# An antibody Fv against a HigA family antidote protein

A lysine projects from a helix of the target into a nest of acidic and aromatic light-chain side chains. It belongs to a bacterial HigA family addiction module antidote protein, and the binder is an antibody Fv. All structures here are computed, and every effect rests on a model's assessment of the interface rather than on measurement.

Target sequence: MARTPIHPGEILADELEETGLSAKKLADMIDVPPNRLYQIIAGKRSMTADTALRLGQYFGMAADFWMNLQTAYELDLARQQNGKAIQRIPKRSETAEPRPAA

Starting Fv: VH: QVQLVQSGAEVKKPGASVKVSCKASGYTFTRSDIEWVRQAPRQGLEWMGEIDPLDADTQLNQKFKDRVTMTRDTSTSTVYMELSSLRSEDTAVYYCARLKAIRGFDYWGQGTLVTVSS VL: DIVMTQTPLSLSVTPGQPASISCRSSQSLVSSDGDTHLYWYLHKPGQPPQLLIYELSNRFSGVPDRFSGSGSGTDFTLKISRVEAEDVGVYYCMQDFEGPYTFGGGTKVEIK

Predicted complex (target, then binder):
């Protein structure tokens, strides 16, 4: 019943479909290899900071948007894969200091 | 002054491996994929695969997937293509080329002759 | 894999006369934005291949205007309006619509 984490490439694919722009033409406009974008759109490759900055410049104001999507994707995937093991990690002792929530 | 300079000709026996280098200059190495294309004697051009120099991610022609390895060294702006388990039909001139988005394979190396003979 | 079929295999041309080379793809090369992912290369003896035409009909920098490309989604033509001695070589169409990227079998152009 676990939901599939949303890769930032799914959101990029939706933007390209809505605007009618091909990934190859976008790659040309932001000066990156086309296959780099194809792999991100396919969910096979991470959105990097350089790509996020280039997309942000092109789409106007989106750099942190793309990086936040990548971060959320990675956390969701890790929780689905390792969540039980992570939850067994003991919280820091209360006698040592006040502790923050996890 | 984009330039791709390849390593020299090689003679190999069947079953051996060959590693061809392609040194790029005149552009930002990590912004374009490098393609590998070969031509056997009296044959046409055959695409072998490509490498993204940023992280060494590759797209390989299925025909070669089990025998080809592509790597790069960002400190020297050089990509490498290694073909293993060589056969006589692998005798060919091997080219590297730069892929420039919609403009295609715009700059090519000079070619490297690899001869596989008993 | 997309199969690219070129005709003729060879072409012998009197200097100054036109030449026409055909290429057919096994599926459409037209992307959603209307661009056609079809390229033409010339492989002269003793040289690496060189780009002539990109994205169906665009001449690469330095390519003479006697070269023109045209076509539909699956049928493509390279025309040389007046063949010159320097045009001798093998011409290849290529697609990068999807991997593996594939070339046509080549058309050898010779001077009669």
């Amino acid at each position: 019943m676990a939901r599939t984490p949303i890769h930032p490439g799914e959101i990029l694919a939706d933007e390209l479909e809505e605007t009618g722009l091909s990934a190859k033409k976008l790659a040309d406009m932001i000066d990156v290899p086309p296959n780099r974008l194809y792999q991100i759109i396919a969910g096979k490759r991470s959105m990097t900071a350089d790509t996020a900055l280039r997309l942000g410049q092109y789409f106007g104001m989106a750099a942190d948007f793309w990086m936040n999507l990548q971060t959320a994707y990675e956390l969701d995937l890790a929780r689905q894969q390792n969540g039980k093991a992570i939850q067994r990690i003991p919280k820091r002792s209360e006698t040592a200091e006040p502790r923050p929530a996890a | 002054q984009v330039q791709l300079v390849q390593s020299g000709a090689e003679v190999k026996k069947p079953g051996a491996s060959v590693k061809v280098s392609c040194k790029a200059s005149g552009y930002t190495f990590t912004r374009s994929d490098i393609e590998w294309v070969r031509q056997a004697p009296r044959q046409g051009l055959e695409w072998m695969g490509e490498i993204d120099p940023l992280d060494a991610d590759t797209q390989l022609n299925q025909k070669f997937k089990d025998r080809v390895t592509m790597t790069r060294d960002t400190s020297t702006s050089t990509v490498y293509m290694e073909l293993s388990s060589l056969r006589s039909e692998d005798t060919a001139v091997y080219y590297c080329a730069r892929l420039k988005a919609i403009r295609g394979f715009d700059y090519w190396g000079q070619g490297t002759l690899v001869t596989v003979s008993s | 894999d997309i199969v690219m079929t070129q005709t003729p295999l060879s072409l012998s041309v009197t200097p100054g006369q036109p030449a026409s080379i055909s290429c057919r793809s096994s599926q459409s090369l037209v992307s959603s934005d209307g661009d056609t992912h079809l390229y033409w290369y010339l492989h002269k003896p003793g040289q690496p291949p060189q780009l002539l035409i990109y994205e169906l009909s665009n001449r690469f920098s330095g390519v003479p205007d006697r070269f023109s490309g045209s076509g539909s989604g699956t049928d493509f033509t390279l025309k040389i309006s007046r063949v010159e001695a320097e045009d001798v070589g093998v011409y290849y169409c290529m697609q990068d619509f999807e991997g593996p990227y594939t070339f046509g079998g080549g058309t050898k152009v010779e001077i009669k």

Numbering runs sequentially along each chain. Each variant is made from, and compared with, the parent, meaning the best design so far.

## 1. Heavy-chain R to N at position 31

The R to N variant looks like an improvement in predicted binding. In CDR-H1, R31 forms a salt bridge with target D31 but sits close to the positive charge of target R54. Neutral N31 hydrogen-bonds to both, which probably relieves the repulsion, although heavy-chain L99 loses its contact with target P34. This variant becomes the parent.

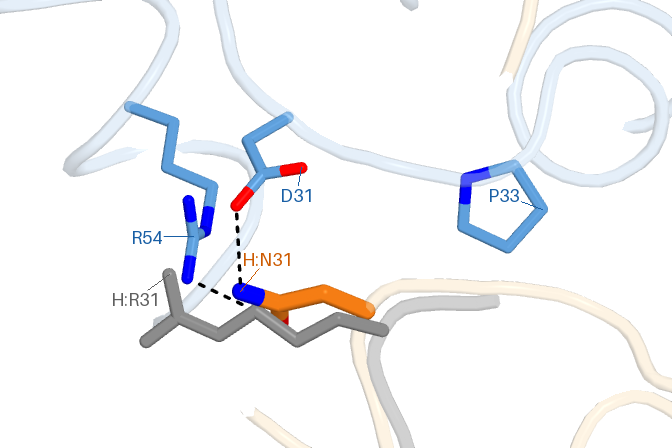
Heavy-chain R to N at position 31, with the old side chain gray, the new one orange, and target D31, P33 and R54 blue. Only one of the repeated predictions is pictured each time, with dashes for its possible hydrogen bonds; only those that persist from model to model count as bonds in the text.

## 2. Heavy-chain S to R at position 32

If the binder takes on S to R here, its engagement with the target will likely be impaired. S32 of CDR-H1 only grazes target P33, whereas R32 forms a salt bridge with target D31, and heavy-chain L99 regains target P34. These gains do not explain the poorer prediction, and S32 stays.

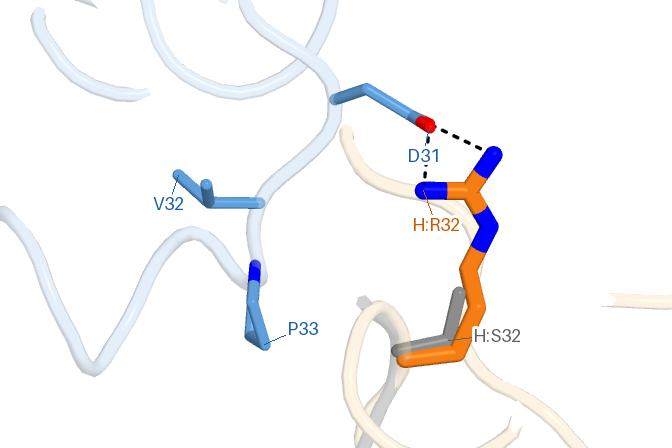
Heavy-chain S to R at position 32, beside target D31, V32 and P33.

## 3. Heavy-chain N to K at position 31

N to K is predicted to leave the Fv binding far less tightly. N31 hydrogen-bonds to target D31 and R54, but the lysine variant cannot be placed reliably. Like arginine, lysine presumably brings an unwelcome positive charge toward target R54.

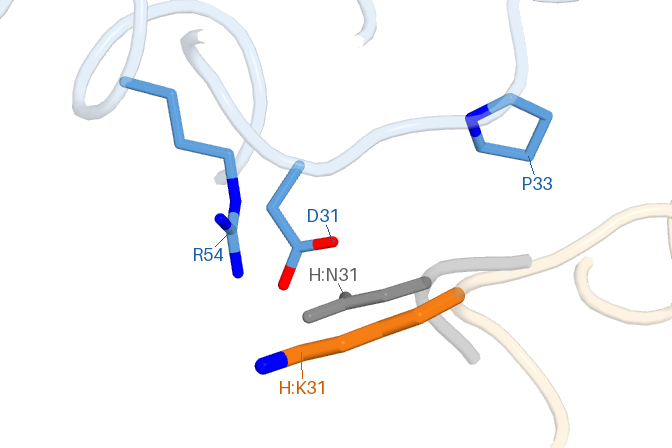
Heavy-chain N to K at position 31, with target D31, P33 and R54.

## 4. Heavy-chain I to A at position 102

Predicted affinity following I to A falls sharply relative to the parent. I102 of CDR-H3 lies against target K24 and D28, and with alanine no dependable complex emerges. A lone methyl group is probably too small to cover this stretch of helix.

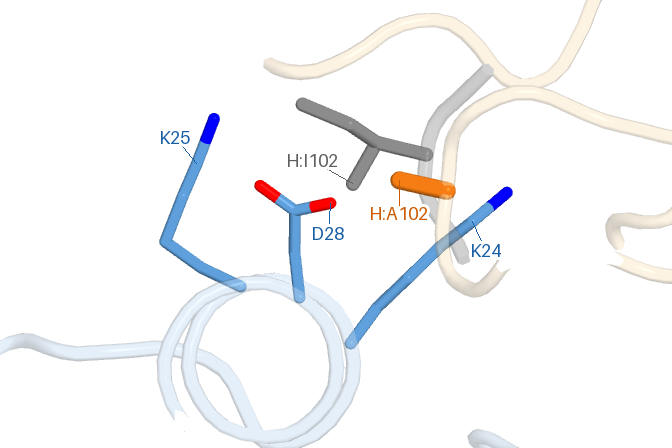
Heavy-chain I to A at position 102, near target K24, K25 and D28.

## 5. Heavy-chain D to Q at position 52

D to Q gives what is predicted to be a much poorer binder than the parent. D52 of CDR-H2 forms salt bridges with target R36 and R45, while the variant has no clear binding geometry. Glutamine is longer and uncharged, and either difference could disrupt that pairing.

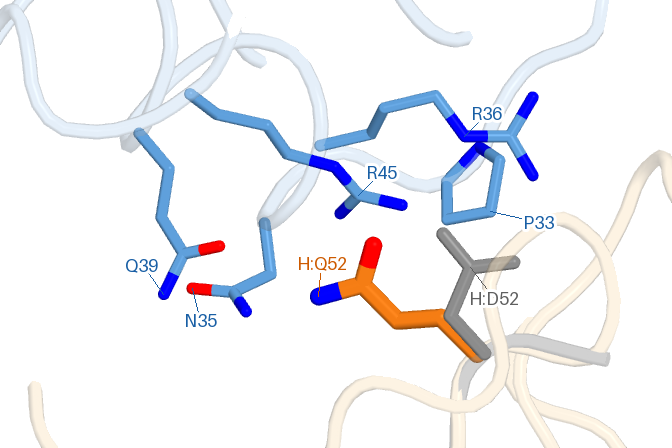
Heavy-chain D to Q at position 52, laid onto the parent's pose, with target residues including R36 and R45.

## 6. Heavy-chain T to F at position 30

In the prediction, the T to F variant looks like a wash. Either residue at this CDR-H1 position hydrogen-bonds to target R36 through its backbone, which plausibly explains why the side chain matters little. The parent keeps T30.

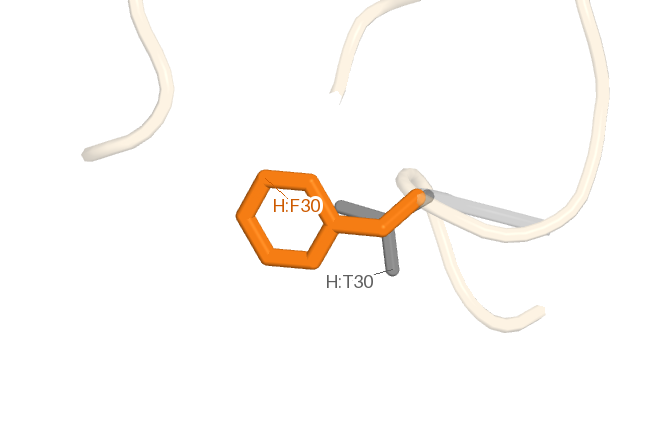
Heavy-chain T to F at position 30, with no target residue near enough to draw.

## 7. Heavy-chain D to E at position 52

If the binder takes on D to E, its engagement is expected to be severely impaired. The salt bridges from D52 to target R36 and R45 give way to an uncertain arrangement. Glutamate keeps the charge but shares glutamine's extra length, suggesting that the site needs aspartate's short reach.

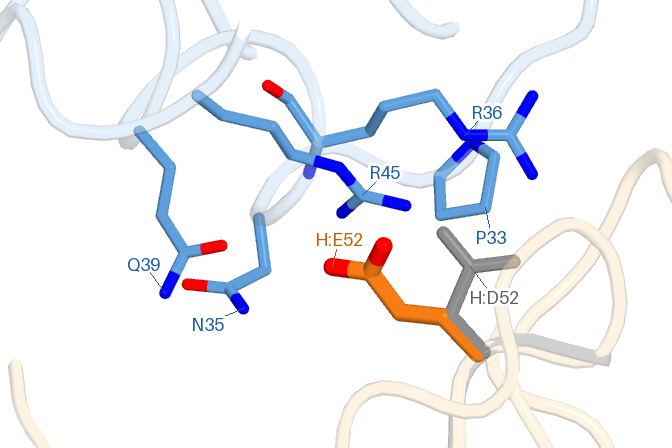
Heavy-chain D to E at position 52, overlaid on the parent's pose, with target residues including R36 and R45.

## 8. Heavy-chain L to D at position 54 and light-chain D to W at position 35

Together, L to D and D to W are predicted to leave the Fv binding much less tightly. In CDR-H2, D54 rests against target R36 as leucine does. In CDR-L1, W35 merely lies against target K25, where aspartate forms a salt bridge.

Heavy-chain L99 gains contact with target P34, and light-chain D33 gains a hydrogen bond to the backbone of target S22. The lost salt bridge or the reduced nonpolar surface at heavy-chain position 54 may outweigh these gains, but the edits cannot be separated.

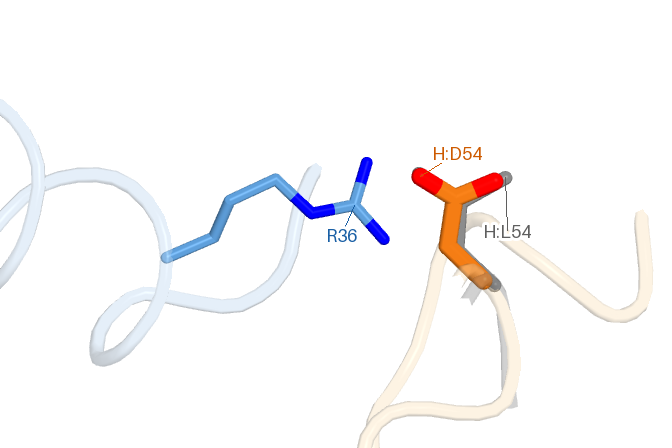
Heavy-chain L to D at position 54, beside target R36.

## 9. Heavy-chain D to R at position 33

Computed affinity after D to R drops far below the parent's. D33 of CDR-H1 sits against target P33, and the variant yields no trustworthy placement. Arginine may be too bulky here, or its charge may clash with nearby target R45.

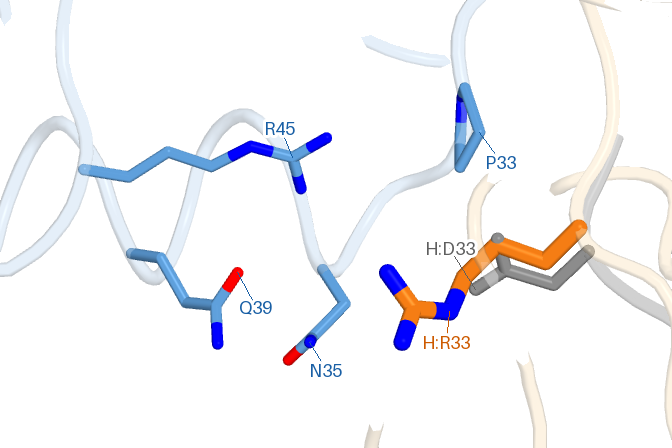
Heavy-chain D to R at position 33, with target P33, N35, Q39 and R45.

## 10. Heavy-chain D to Q at position 55 and I to N at position 102

D to Q with I to N makes for a far poorer predicted binder. In the parent, D55 pairs with target R45, and I102 covers target K24 and D28. The variant's contacts cannot be assigned with confidence. One edit removes a charge and the other makes a nonpolar side chain polar, so either or both could be responsible.

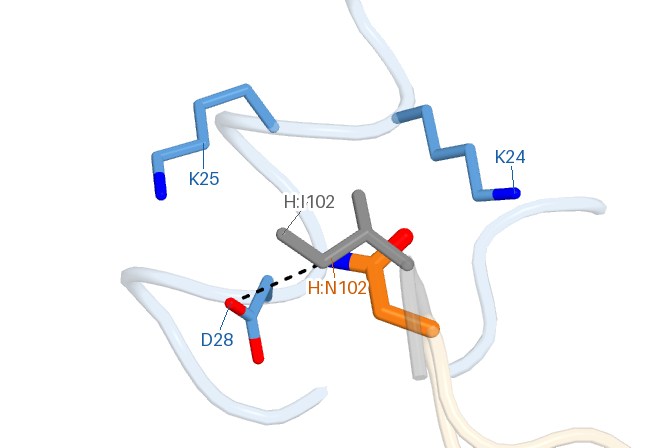
Heavy-chain I to N at position 102, near target K24, K25 and D28.

## 11. Heavy-chain L to Y at position 54

The L to Y variant looks like a step forward in modelled binding. Leucine touches only target R36, while tyrosine also reaches target T48 and D50. Heavy-chain D52 and D57 now press against target R45 as well. A broad ring with a polar tip probably suits this polar surface, and Y54 is carried forward.

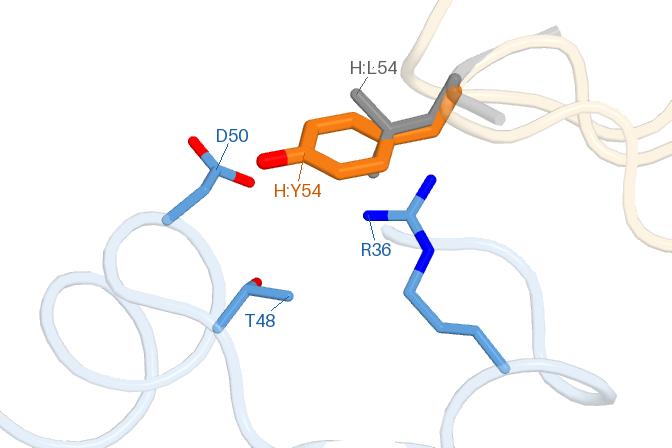
Heavy-chain L to Y at position 54, with target R36, T48 and D50.

## 12. Heavy-chain D to V at position 57 and light-chain H to N at position 37

If the binder takes on both D to V and H to N, its engagement is expected to be enhanced. V57 in CDR-H2 gives up the salt bridge to target R45 but still leans on that residue. N37 in CDR-L1 keeps histidine's hydrogen bond to target K24 without the ring's packing.

Heavy-chain Q59 now meets target N35, and heavy-chain A101 meets target A27. The interface may settle more closely, though neither edit can be credited alone. Both enter the parent.

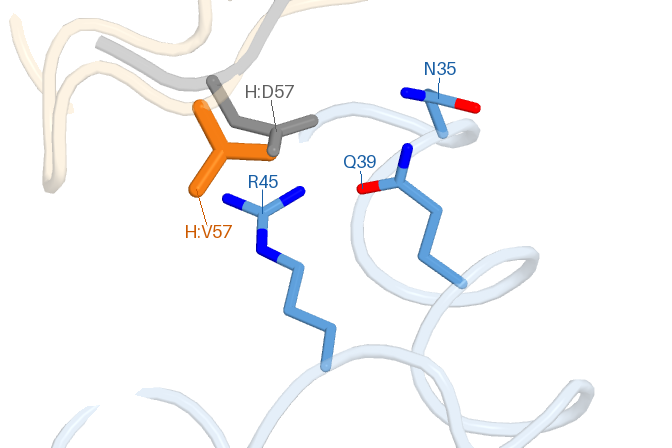
Heavy-chain D to V at position 57, with target N35, Q39 and R45.

## 13. Light-chain N to L at position 37

N to L is predicted to loosen the binder's hold. Leucine touches target K24 but cannot supply asparagine's hydrogen bond, and heavy-chain A101 loses contact with target A27 and P34. The lysine's charged tip apparently prefers a polar partner, and N37 stays.

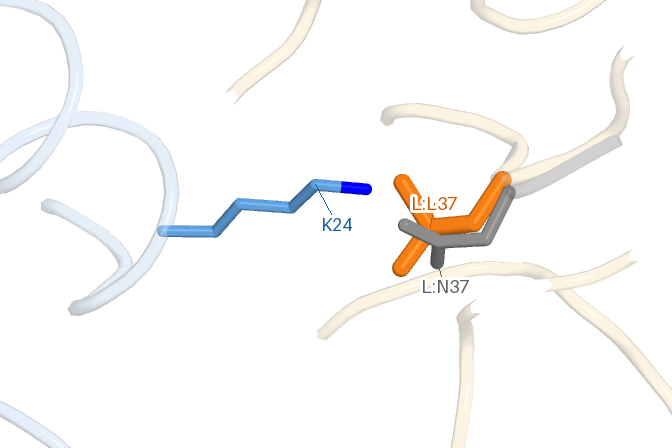
Light-chain N to L at position 37, beside target K24.

## 14. Heavy-chain Y to D at position 54

Modelled affinity following Y to D decreases relative to the parent. Aspartate forms a salt bridge with target R36 but gives up the ring's packing across target R36, T48 and D50. Heavy-chain N31 also loses its hydrogen bond to target R54. Coverage seems to count for more here than a matching charge.

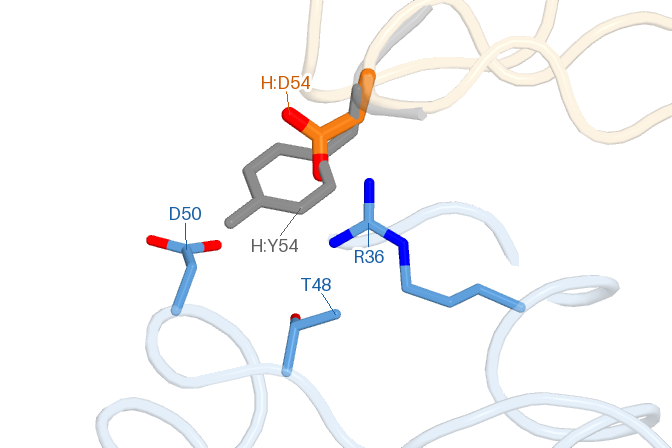
Heavy-chain Y to D at position 54, with target R36, T48 and D50.

## 15. Heavy-chain D to W at position 55

With D to W, the Fv is expected to be a far poorer binder than the parent. D55 of CDR-H2 forms a salt bridge with target R45, and the variant finds no convincing fit. Lost charge is a plausible cause, consistent with the paired variant carrying glutamine here, though tryptophan's bulk may also contribute.

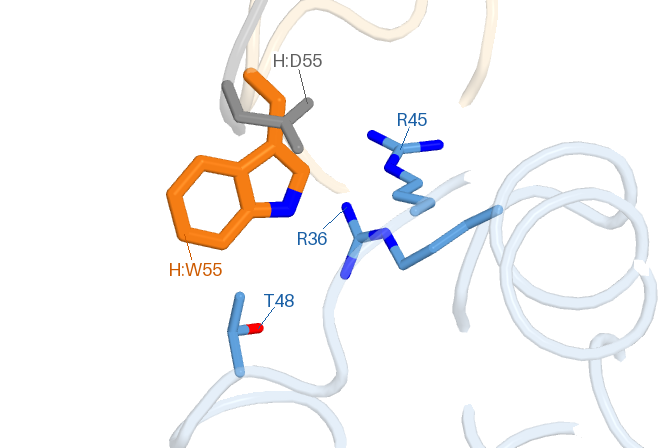
Heavy-chain D to W at position 55, near target R36, R45 and T48.

## What this target wants from a binder

The best design is variant 12, which carries heavy-chain N31, Y54 and V57 with light-chain N37. Its predicted binding is far better than that of the starting Fv, and its interface is modelled with moderate confidence.

Final Fv: VH: QVQLVQSGAEVKKPGASVKVSCKASGYTFTNSDIEWVRQAPRQGLEWMGEIDPYDAVTQLNQKFKDRVTMTRDTSTSTVYMELSSLRSEDTAVYYCARLKAIRGFDYWGQGTLVTVSS VL: DIVMTQTPLSLSVTPGQPASISCRSSQSLVSSDGDTNLYWYLHKPGQPPQLLIYELSNRFSGVPDRFSGSGSGTDFTLKISRVEAEDVGVYYCMQDFEGPYTFGGGTKVEIK

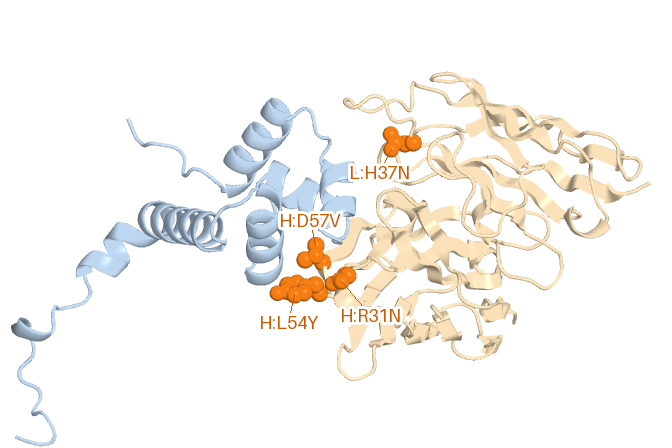
The final complex, with the target pale blue, the binder pale orange and side chains that differ from the start as orange spheres.

Around target R36 and R45, the predictions favor aspartates at heavy-chain positions 52 and 55, with a broad tyrosine at 54. Heavy-chain position 57 can do without its charge, at least alongside light-chain N37. Where target D31 and R54 adjoin, a neutral hydrogen-bonding residue is preferred at heavy-chain position 31.

At target K24, the favored design combines nonpolar bulk at heavy-chain position 102 with a polar side chain at light-chain position 37. Light-chain Y39, E55 and D96 complete that nest, though no variant tests them.

The predictions argue against positive side chains at heavy-chain positions 31 to 33, against lengthening heavy-chain D52 or replacing heavy-chain D55, and against shrinking heavy-chain Y54 or I102. An added salt bridge alone is no assurance of better predicted binding.